The starting design is a nanobody set against an acyl carrier protein from Alphaproteobacteria, which it meets with all three CDR loops and part of its framework.

Target sequence: MSCNCIIEFNAAAYIRDRLCATVKHCLGIRVSEVKLGHRLIEDLHCDSIDHVEIAMAIEDRFGIAITDDEAARCSTVADYADLIGDKLKAAFPAAGGAQCAAS

Starting nanobody: QVQLVESGGGLVQTGDSLRLSCAASGRTSGITIMGWFRQAPGKERELVAAILVSSGSTYYADFAKGRFTISRDNAKNMLYLRMSSLKPEDTAVYYCAAKQRIYVGGGYRTEKYWGQGTQVTVSS

Backbone model:
């Protein structure tokens, strides 16, 4: 089912999958998988270099800008998913009026 | 296997400019990111700026935006930080850092490197 009116639902899954892959890519084989619930420091053992690389990789992957203050408030992978969602909504404001098509 | 050596620090006055350099040597293939961090007395080490090797994309701490510029010379394996409009609050030891991918069976692990640091002191 591919429906423009379900953009927010599809966007959430899209963001999760790409975000988790991005974080995994930065950390390599020391991390077997990345989940939204993972804490960057406590679960993924990110140091300051890892965190900067992750933020930058997210910027490149999603075409968004993340301020230092915004990155500092992200403790979990889910925090980044929320931030990405907010940034993408700002880039596509009021894509509302999209009609939901039955498939 | 990577050595990072900073230079260009010193004593300057408020409003001055200064350019820091970092020479990367050794087995430098696989470096994915380089950056500058700083540590003032009694404070934690903090990001100043970073650059991704593959894309050239840059990232700046909020205090650095508009005043500092990070750049890299790929051919010379040099990283630079041009600092302008310096303030006493910028007084710190500045460290060059890099992260390198090392390919192994089944993927890659990462290794991190820090320079010894270069002192920047900004007097009023």

Residues are numbered sequentially along each chain, not by an antibody scheme. Every structure and outcome here is a computational prediction, judged at the interface, and none is measured.

The nanobody sits mainly on an acidic helix with exposed hydrophobic residues. Its F37, A97 and W114 surround the target's I49, its L47 touches target V52, and its L52 and Y59 lie against target M56. Two CDR3 lysines answer the negative charge: K99 forms salt bridges with target D50 and E53, and K112 with target D47 and D50. Off to one side, the binder's R101 and Y108 reach a second patch around target H25.

Each new design is compared with the best so far, which we call the parent.

What happens when the binder takes I33Y in CDR1 together with T58I in CDR2? Predicted affinity falls sharply. I33 rests against target E53, and the larger tyrosine reaches target I49 and V52 as well, but the neighbouring binder T32 loses its hydrogen bond to E53. Position 58 only grazes target M56 with either side chain. The ring may crowd the helix, though the two changes cannot be judged separately.

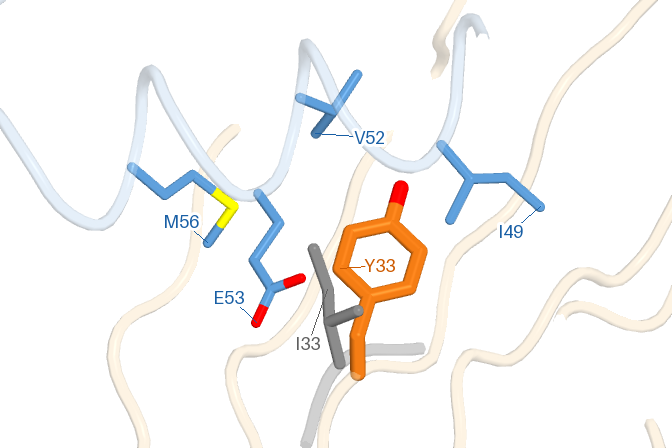
I33Y beside target I49, V52, E53 and M56, with the old side chain in gray, the new one in orange and the target's residues in blue. Each close-up shows one of several predicted models, with close polar atoms joined by dashes; the text follows the consensus of the predictions, so the two can differ.

Can leucine stand in for a CDR3 tyrosine, as in Y108L? The change is predicted to be very harmful. Y108 hydrogen-bonds to both the side chain and the backbone of target H25. Leucine keeps the contact with target G28 and the backbone hydrogen bond to target I29, but it has no hydroxyl and loses both bonds to H25. Elsewhere, binder Y59 lets go of the backbone of target I66 and T67, so the cost may extend beyond the changed site.

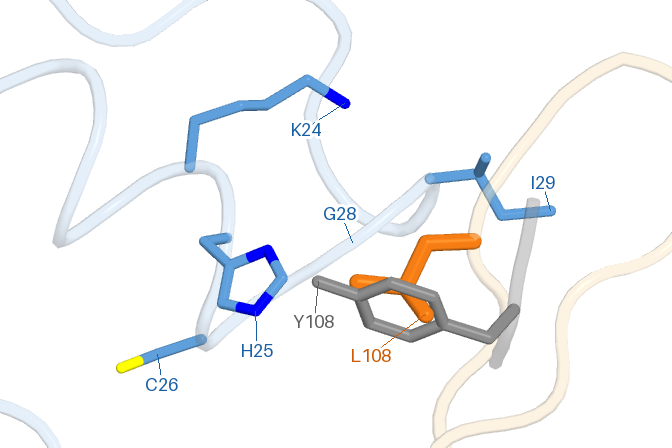
Y108L with target K24, H25, C26, G28 and I29.

How does I51Y in CDR2 fare? It is predicted to be harmless but brings no gain, so the parent stays. Both side chains merely brush target M56, which suggests that the extra bulk lies mostly outside the interface.

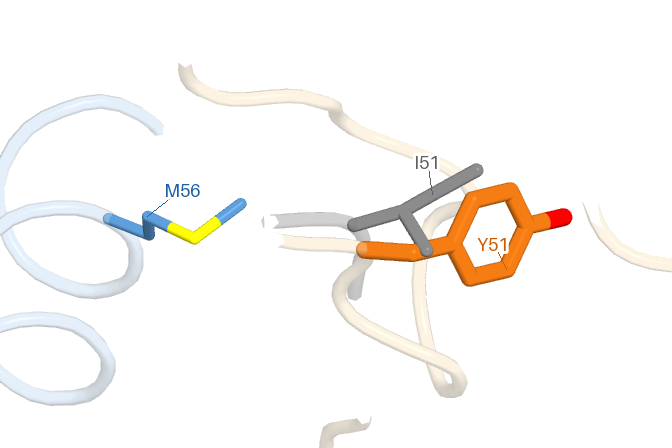
I51Y near target M56.

Does trimming a CDR3 side chain with I102V matter? Predicted affinity is about the same, and the change is not kept. Neither residue makes a lasting contact with the target, so removing one carbon leaves the interface as it was.

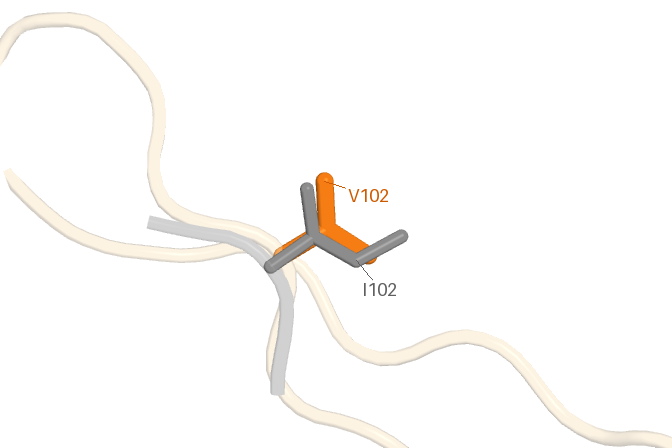
I102V, with no target residue near enough to draw.

What does an acid do at position 108, with Y108E? It is expected to reduce affinity. Glutamate leans on target I29 but gives up the backbone hydrogen bond to it, along with the bonds to target H25 and the contact with G28. A new hydrogen bond from binder R101 to the backbone of target C26 apparently does not make up the difference.

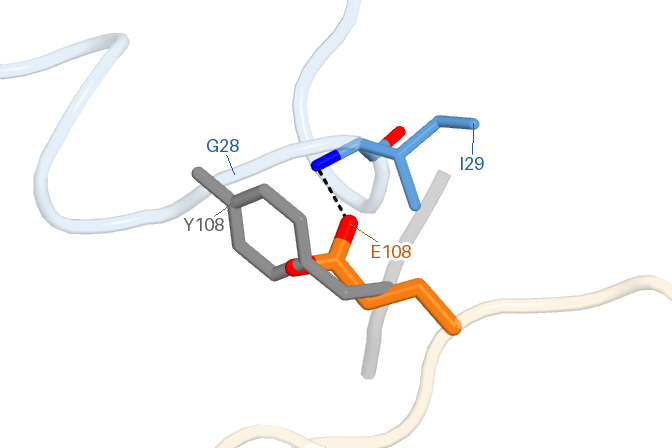
Y108E near target G28 and I29, with the old binder overlaid on the new pose.

What about a positive charge in CDR2, from L52R? This design is predicted to weaken binding. Arginine keeps leucine's contact with target M56, extends to A57 and D60, and forms a salt bridge with D60. That looks attractive, and the local contacts do not explain the result. One clue is that binder A97 comes away from target I49, so fitting the arginine may disturb the centre of the interface.

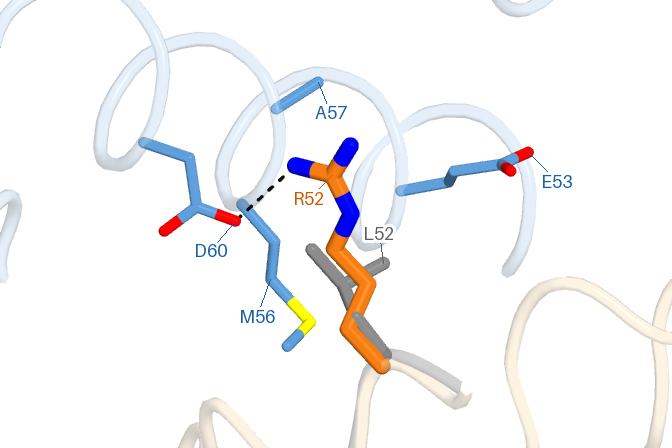
L52R with target E53, M56, A57 and D60.

How do K99Y and G106L work together in CDR3? Predicted affinity drops steeply, and the nanobody can no longer be placed reliably on the target. In the parent, K99 pairs with target D50 and E53, lies along I49 and hydrogen-bonds to the backbone of C26, while G106 hardly meets target I29. Removing a positive charge between two acids is a plausible cause, but this design does not isolate it.

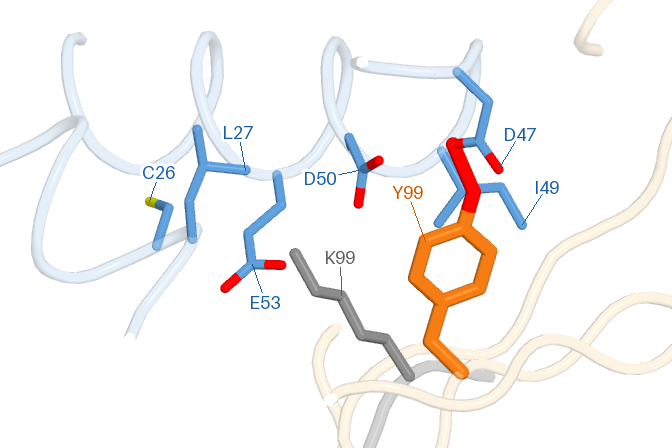
K99Y among target C26, L27, D47, I49, D50 and E53.

What if position 33 turns acidic, with I33E? The change is predicted to weaken binding greatly, again leaving no dependable binding geometry. The parent's isoleucine lies against target E53, so a glutamate here would probably push two negative charges together.

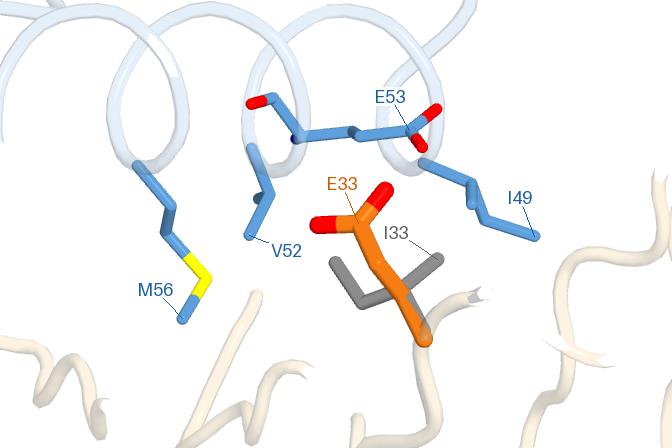
I33E overlaid on the parent's pose, with target I49, V52, E53 and M56.

Can a shorter, neutral residue serve in CDR3, as in R101N? Predicted affinity falls. Arginine lies against target H25 and hydrogen-bonds to its side chain and backbone, whereas asparagine holds no consistent contact with the target. It can form hydrogen bonds too, but seems to lack the reach.

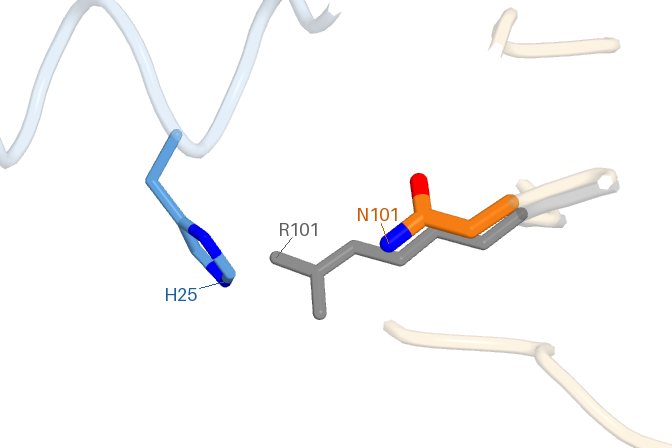
R101N beside target H25.

How does a small hydroxyl side chain compare with tyrosine, in Y108S? It is expected to reduce affinity by a large margin. The backbone hydrogen bond to target I29 survives, but the bonds to target H25 and the contact with G28 vanish. Binder F37 and Y59 also lose contacts, hinting that in this parent the change unsettles the wider fit.

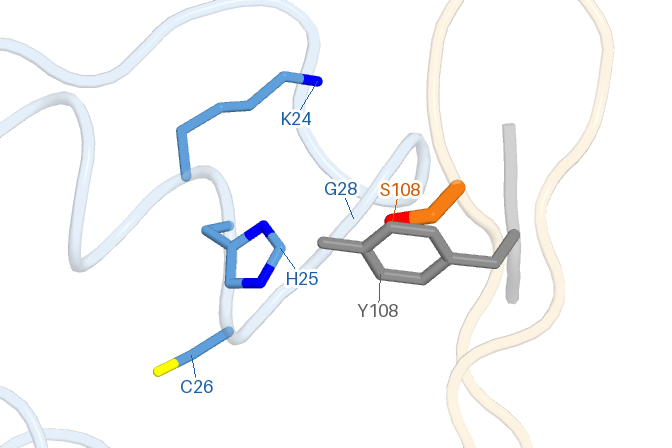
Y108S with target K24, H25, C26 and G28.

What comes of an aromatic ring in CDR1, through S29F? The change is predicted to be helpful, and this design becomes the parent. Neither serine nor phenylalanine touches the target in any steady way, so the contacts offer no explanation. An effect on the shape of the loop is possible, but that is a guess.

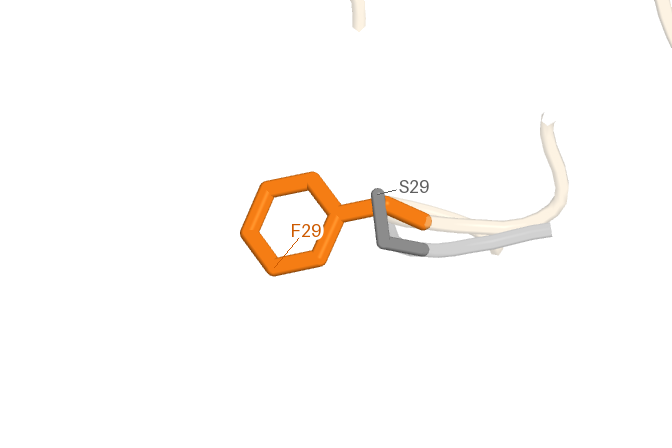
S29F, with no target residue close enough to appear.

And a negative charge at position 52, with L52E? Predicted affinity rises, and the change is carried forward alongside S29F. Leucine rests on target M56, while glutamate only skims it. Binder Y59 and D62 gain contacts with target D68, although this brings two acids close, and binder T32 loses its hydrogen bond to target E53. The nanobody may be settling a little differently on the helix. Charge matching alone would have favored arginine over glutamate here, the reverse of what is predicted.

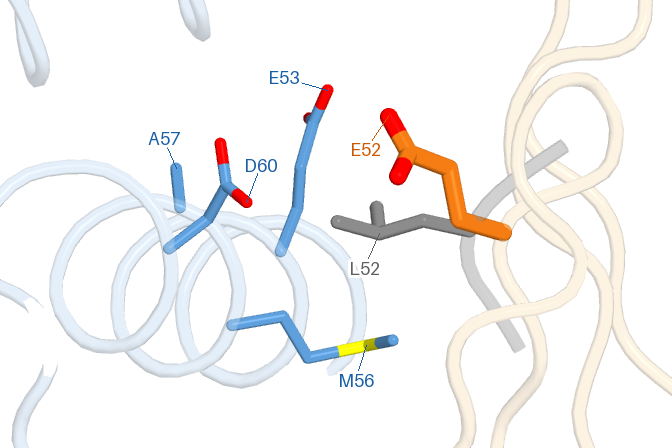
L52E with target E53, M56, A57 and D60.

What happens when Y59F is paired with G106L? Together they are predicted to strengthen binding, and both join the parent. Without its hydroxyl, residue 59 gives up hydrogen bonds to the backbone of target I66, T67 and D68. The ring still lies against target A55, M56, E59 and D68, and now reaches V52, as does binder A50. L106 has no stable target contact, though nearby R109 comes to rest on target I29. Snugger hydrophobic packing may outweigh the lost bonds, but the credit belongs to the pair.

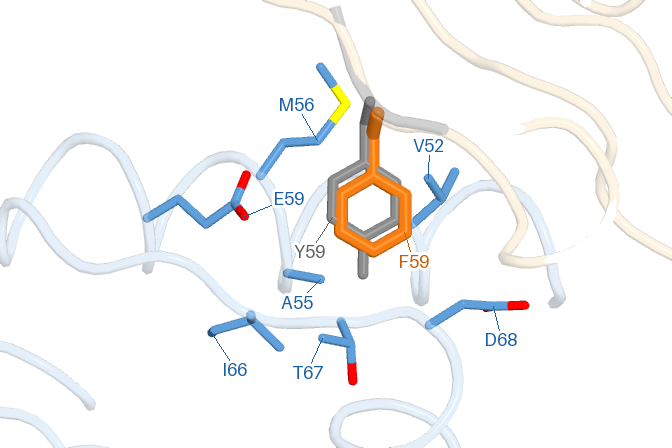
Y59F among target V52, A55, M56, E59, I66, T67 and D68.

How does this parent respond to T58F with K99H? The combination is predicted to be very harmful. Histidine still touches target I49 and D50, but the salt bridges to D50 and E53 and the hydrogen bond to the C26 backbone are gone. Binder R101 picks up a salt bridge to target E53 without rescuing the design, and F58 stays at the fringe of target M56. Histidine is shorter than lysine and mostly neutral, which makes it the likelier culprit, though T58F cannot be cleared.

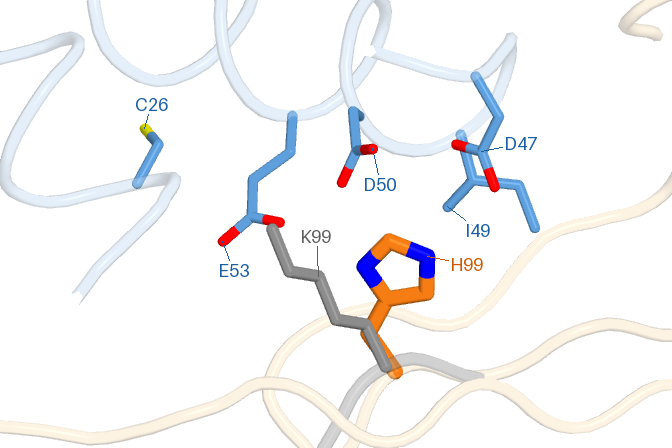
K99H with target C26, D47, I49, D50 and E53.

Will another hydrophobic residue do at position 59, as in F59L? Predicted affinity declines. Phenylalanine spans target V52, A55, M56, E59 and D68, while leucine reaches only M56, and binder A50 loses touch with target V52. This surface appears to need the breadth of a ring as well as a nonpolar side chain.

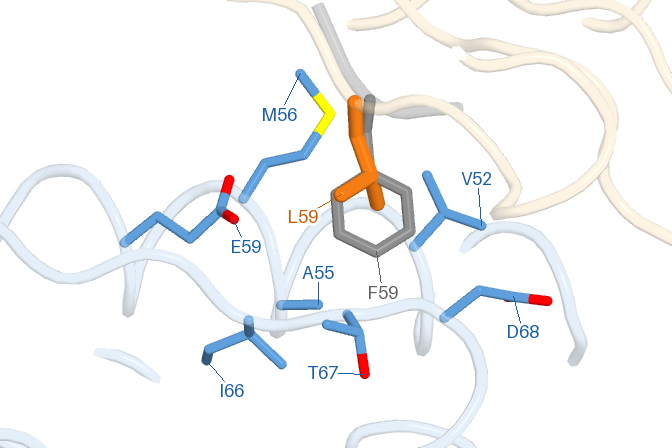
F59L facing target V52, A55, M56, E59 and I66 through D68.

What does F59E do at the same spot? It is expected to reduce affinity severely. Packing again shrinks to target M56, and the new carboxylate sits close to the target's own E59. Binder A97 and K99 also come off target I49. Repulsion on top of lost packing would explain why this fares worse than leucine.

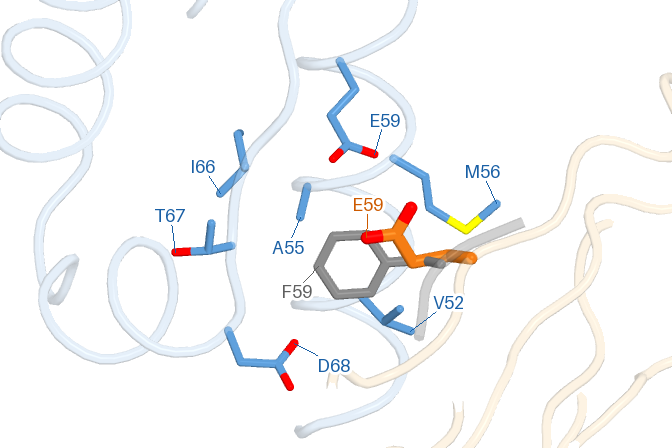
F59E with target V52, A55, M56, E59 and I66 through D68.

What if E52L and F59Y restore two starting residues, while F29 and L106 stay? The design is predicted to weaken binding. Leucine returns to target M56, tyrosine bonds to the backbone of target I66 and T67, and binder T32 and S57 hydrogen-bond to target E53 and D60, respectively. However, the ring leaves target D68 and binder A50 leaves target V52. The predictions thus prefer E52 and F59 as a pair, despite the hydrogen bonds that the older residues bring.

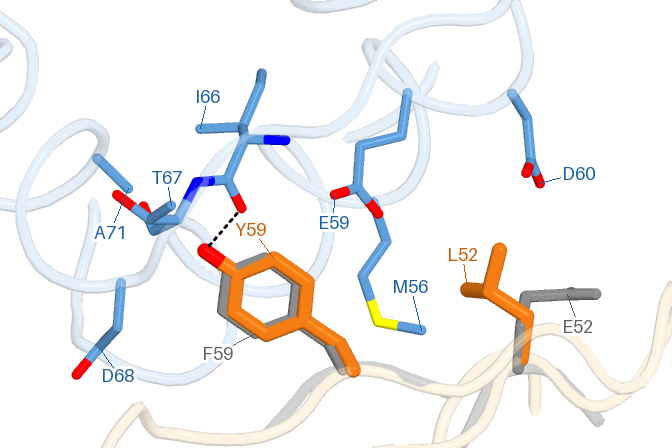
F59Y and E52L with target M56, E59, D60, I66, T67, D68 and A71.

How does a small branched residue fare at position 108, with Y108V? The change is predicted to be harmless, though with no advantage it is not adopted. Valine keeps the backbone hydrogen bond to target I29 and loses the contacts with target H25 and G28, while binder R101 gains a bond to the H25 backbone. Serine kept the same backbone bond and fared far worse, so losing H25 cannot be the whole story. R101 may compensate, or valine may suit the backbone shape, but the parent has also changed since the earlier substitutions.

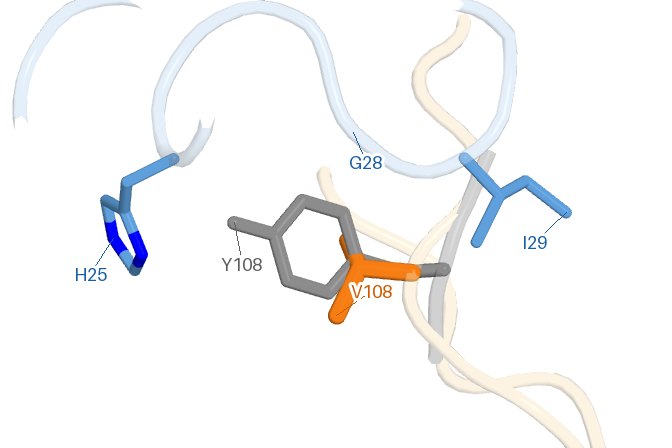
Y108V beside target H25, G28 and I29.

What do two basic residues bring, in F59K with K112R? Predicted affinity goes down, and the parent stands. K59 forms a salt bridge with target E59 and a hydrogen bond to the I66 backbone, but retains only M56 from the ring's broad footprint. R112 keeps the salt bridges to target D47 and D50 and adds a bond to the backbone of target H45. The lost ring is a reasonable suspect, given F59L, but the effect of K112R alone is unknown.

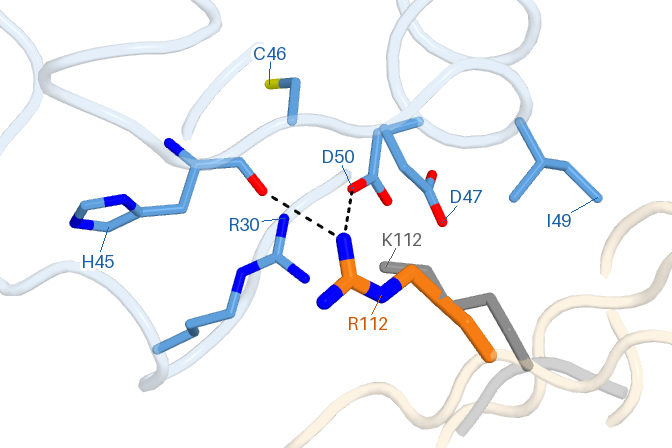
K112R among target R30, H45, C46, D47, I49 and D50.

The best design overall carries S29F, L52E, Y59F and G106L. It is predicted to bind far better than the starting nanobody, and its interface is modelled with confidence.

Final nanobody: QVQLVESGGGLVQTGDSLRLSCAASGRTFGITIMGWFRQAPGKERELVAAIEVSSGSTFYADFAKGRFTISRDNAKNMLYLRMSSLKPEDTAVYYCAAKQRIYVGLGYRTEKYWGQGTQVTVSS

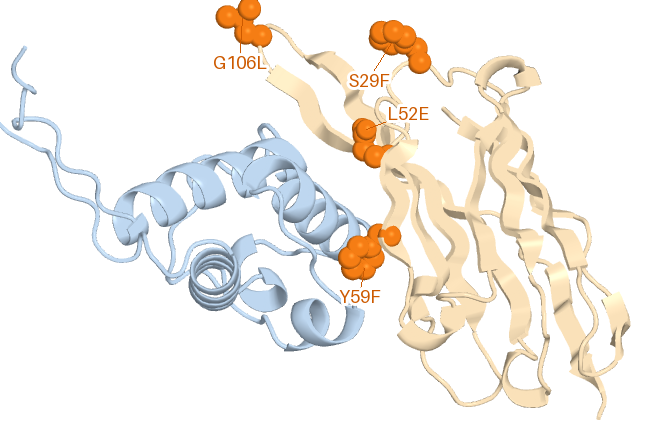
The final complex, with the target in pale blue, the binder in pale orange and the side chains that differ from the start as orange spheres.

For this target, the predictions favor a binder that covers the helix's hydrophobic residues and places positive charge precisely among its acids. Binder F37, A97 and W114 enclose target I49, while L47 and A50 cover target V52. K99 and K112 pair with target D47, D50 and E53, and both designs that replace K99 fare badly, although each carries a second change. At binder position 59, the favored side chain is a broad, nonpolar ring. At position 33 it is the modest isoleucine, with glutamate strongly disfavored.

Around target H25, the predictions favor the long reach of binder R101 and a tyrosine at 108. Valine is tolerated there in the improved design, whereas leucine, serine and glutamate are predicted to harm the starting one. Binder F29 and E52 are worth keeping too, although direct contacts do little to explain their benefit.

The things to avoid are acids at binder positions 33 and 59, which face target glutamates, and trading packing for polar contacts. An acidic target does not welcome positive charge everywhere: the designs with arginine at 52 or lysine at 59 each gain a salt bridge, lose hydrophobic contact with the helix, and are predicted to bind more weakly.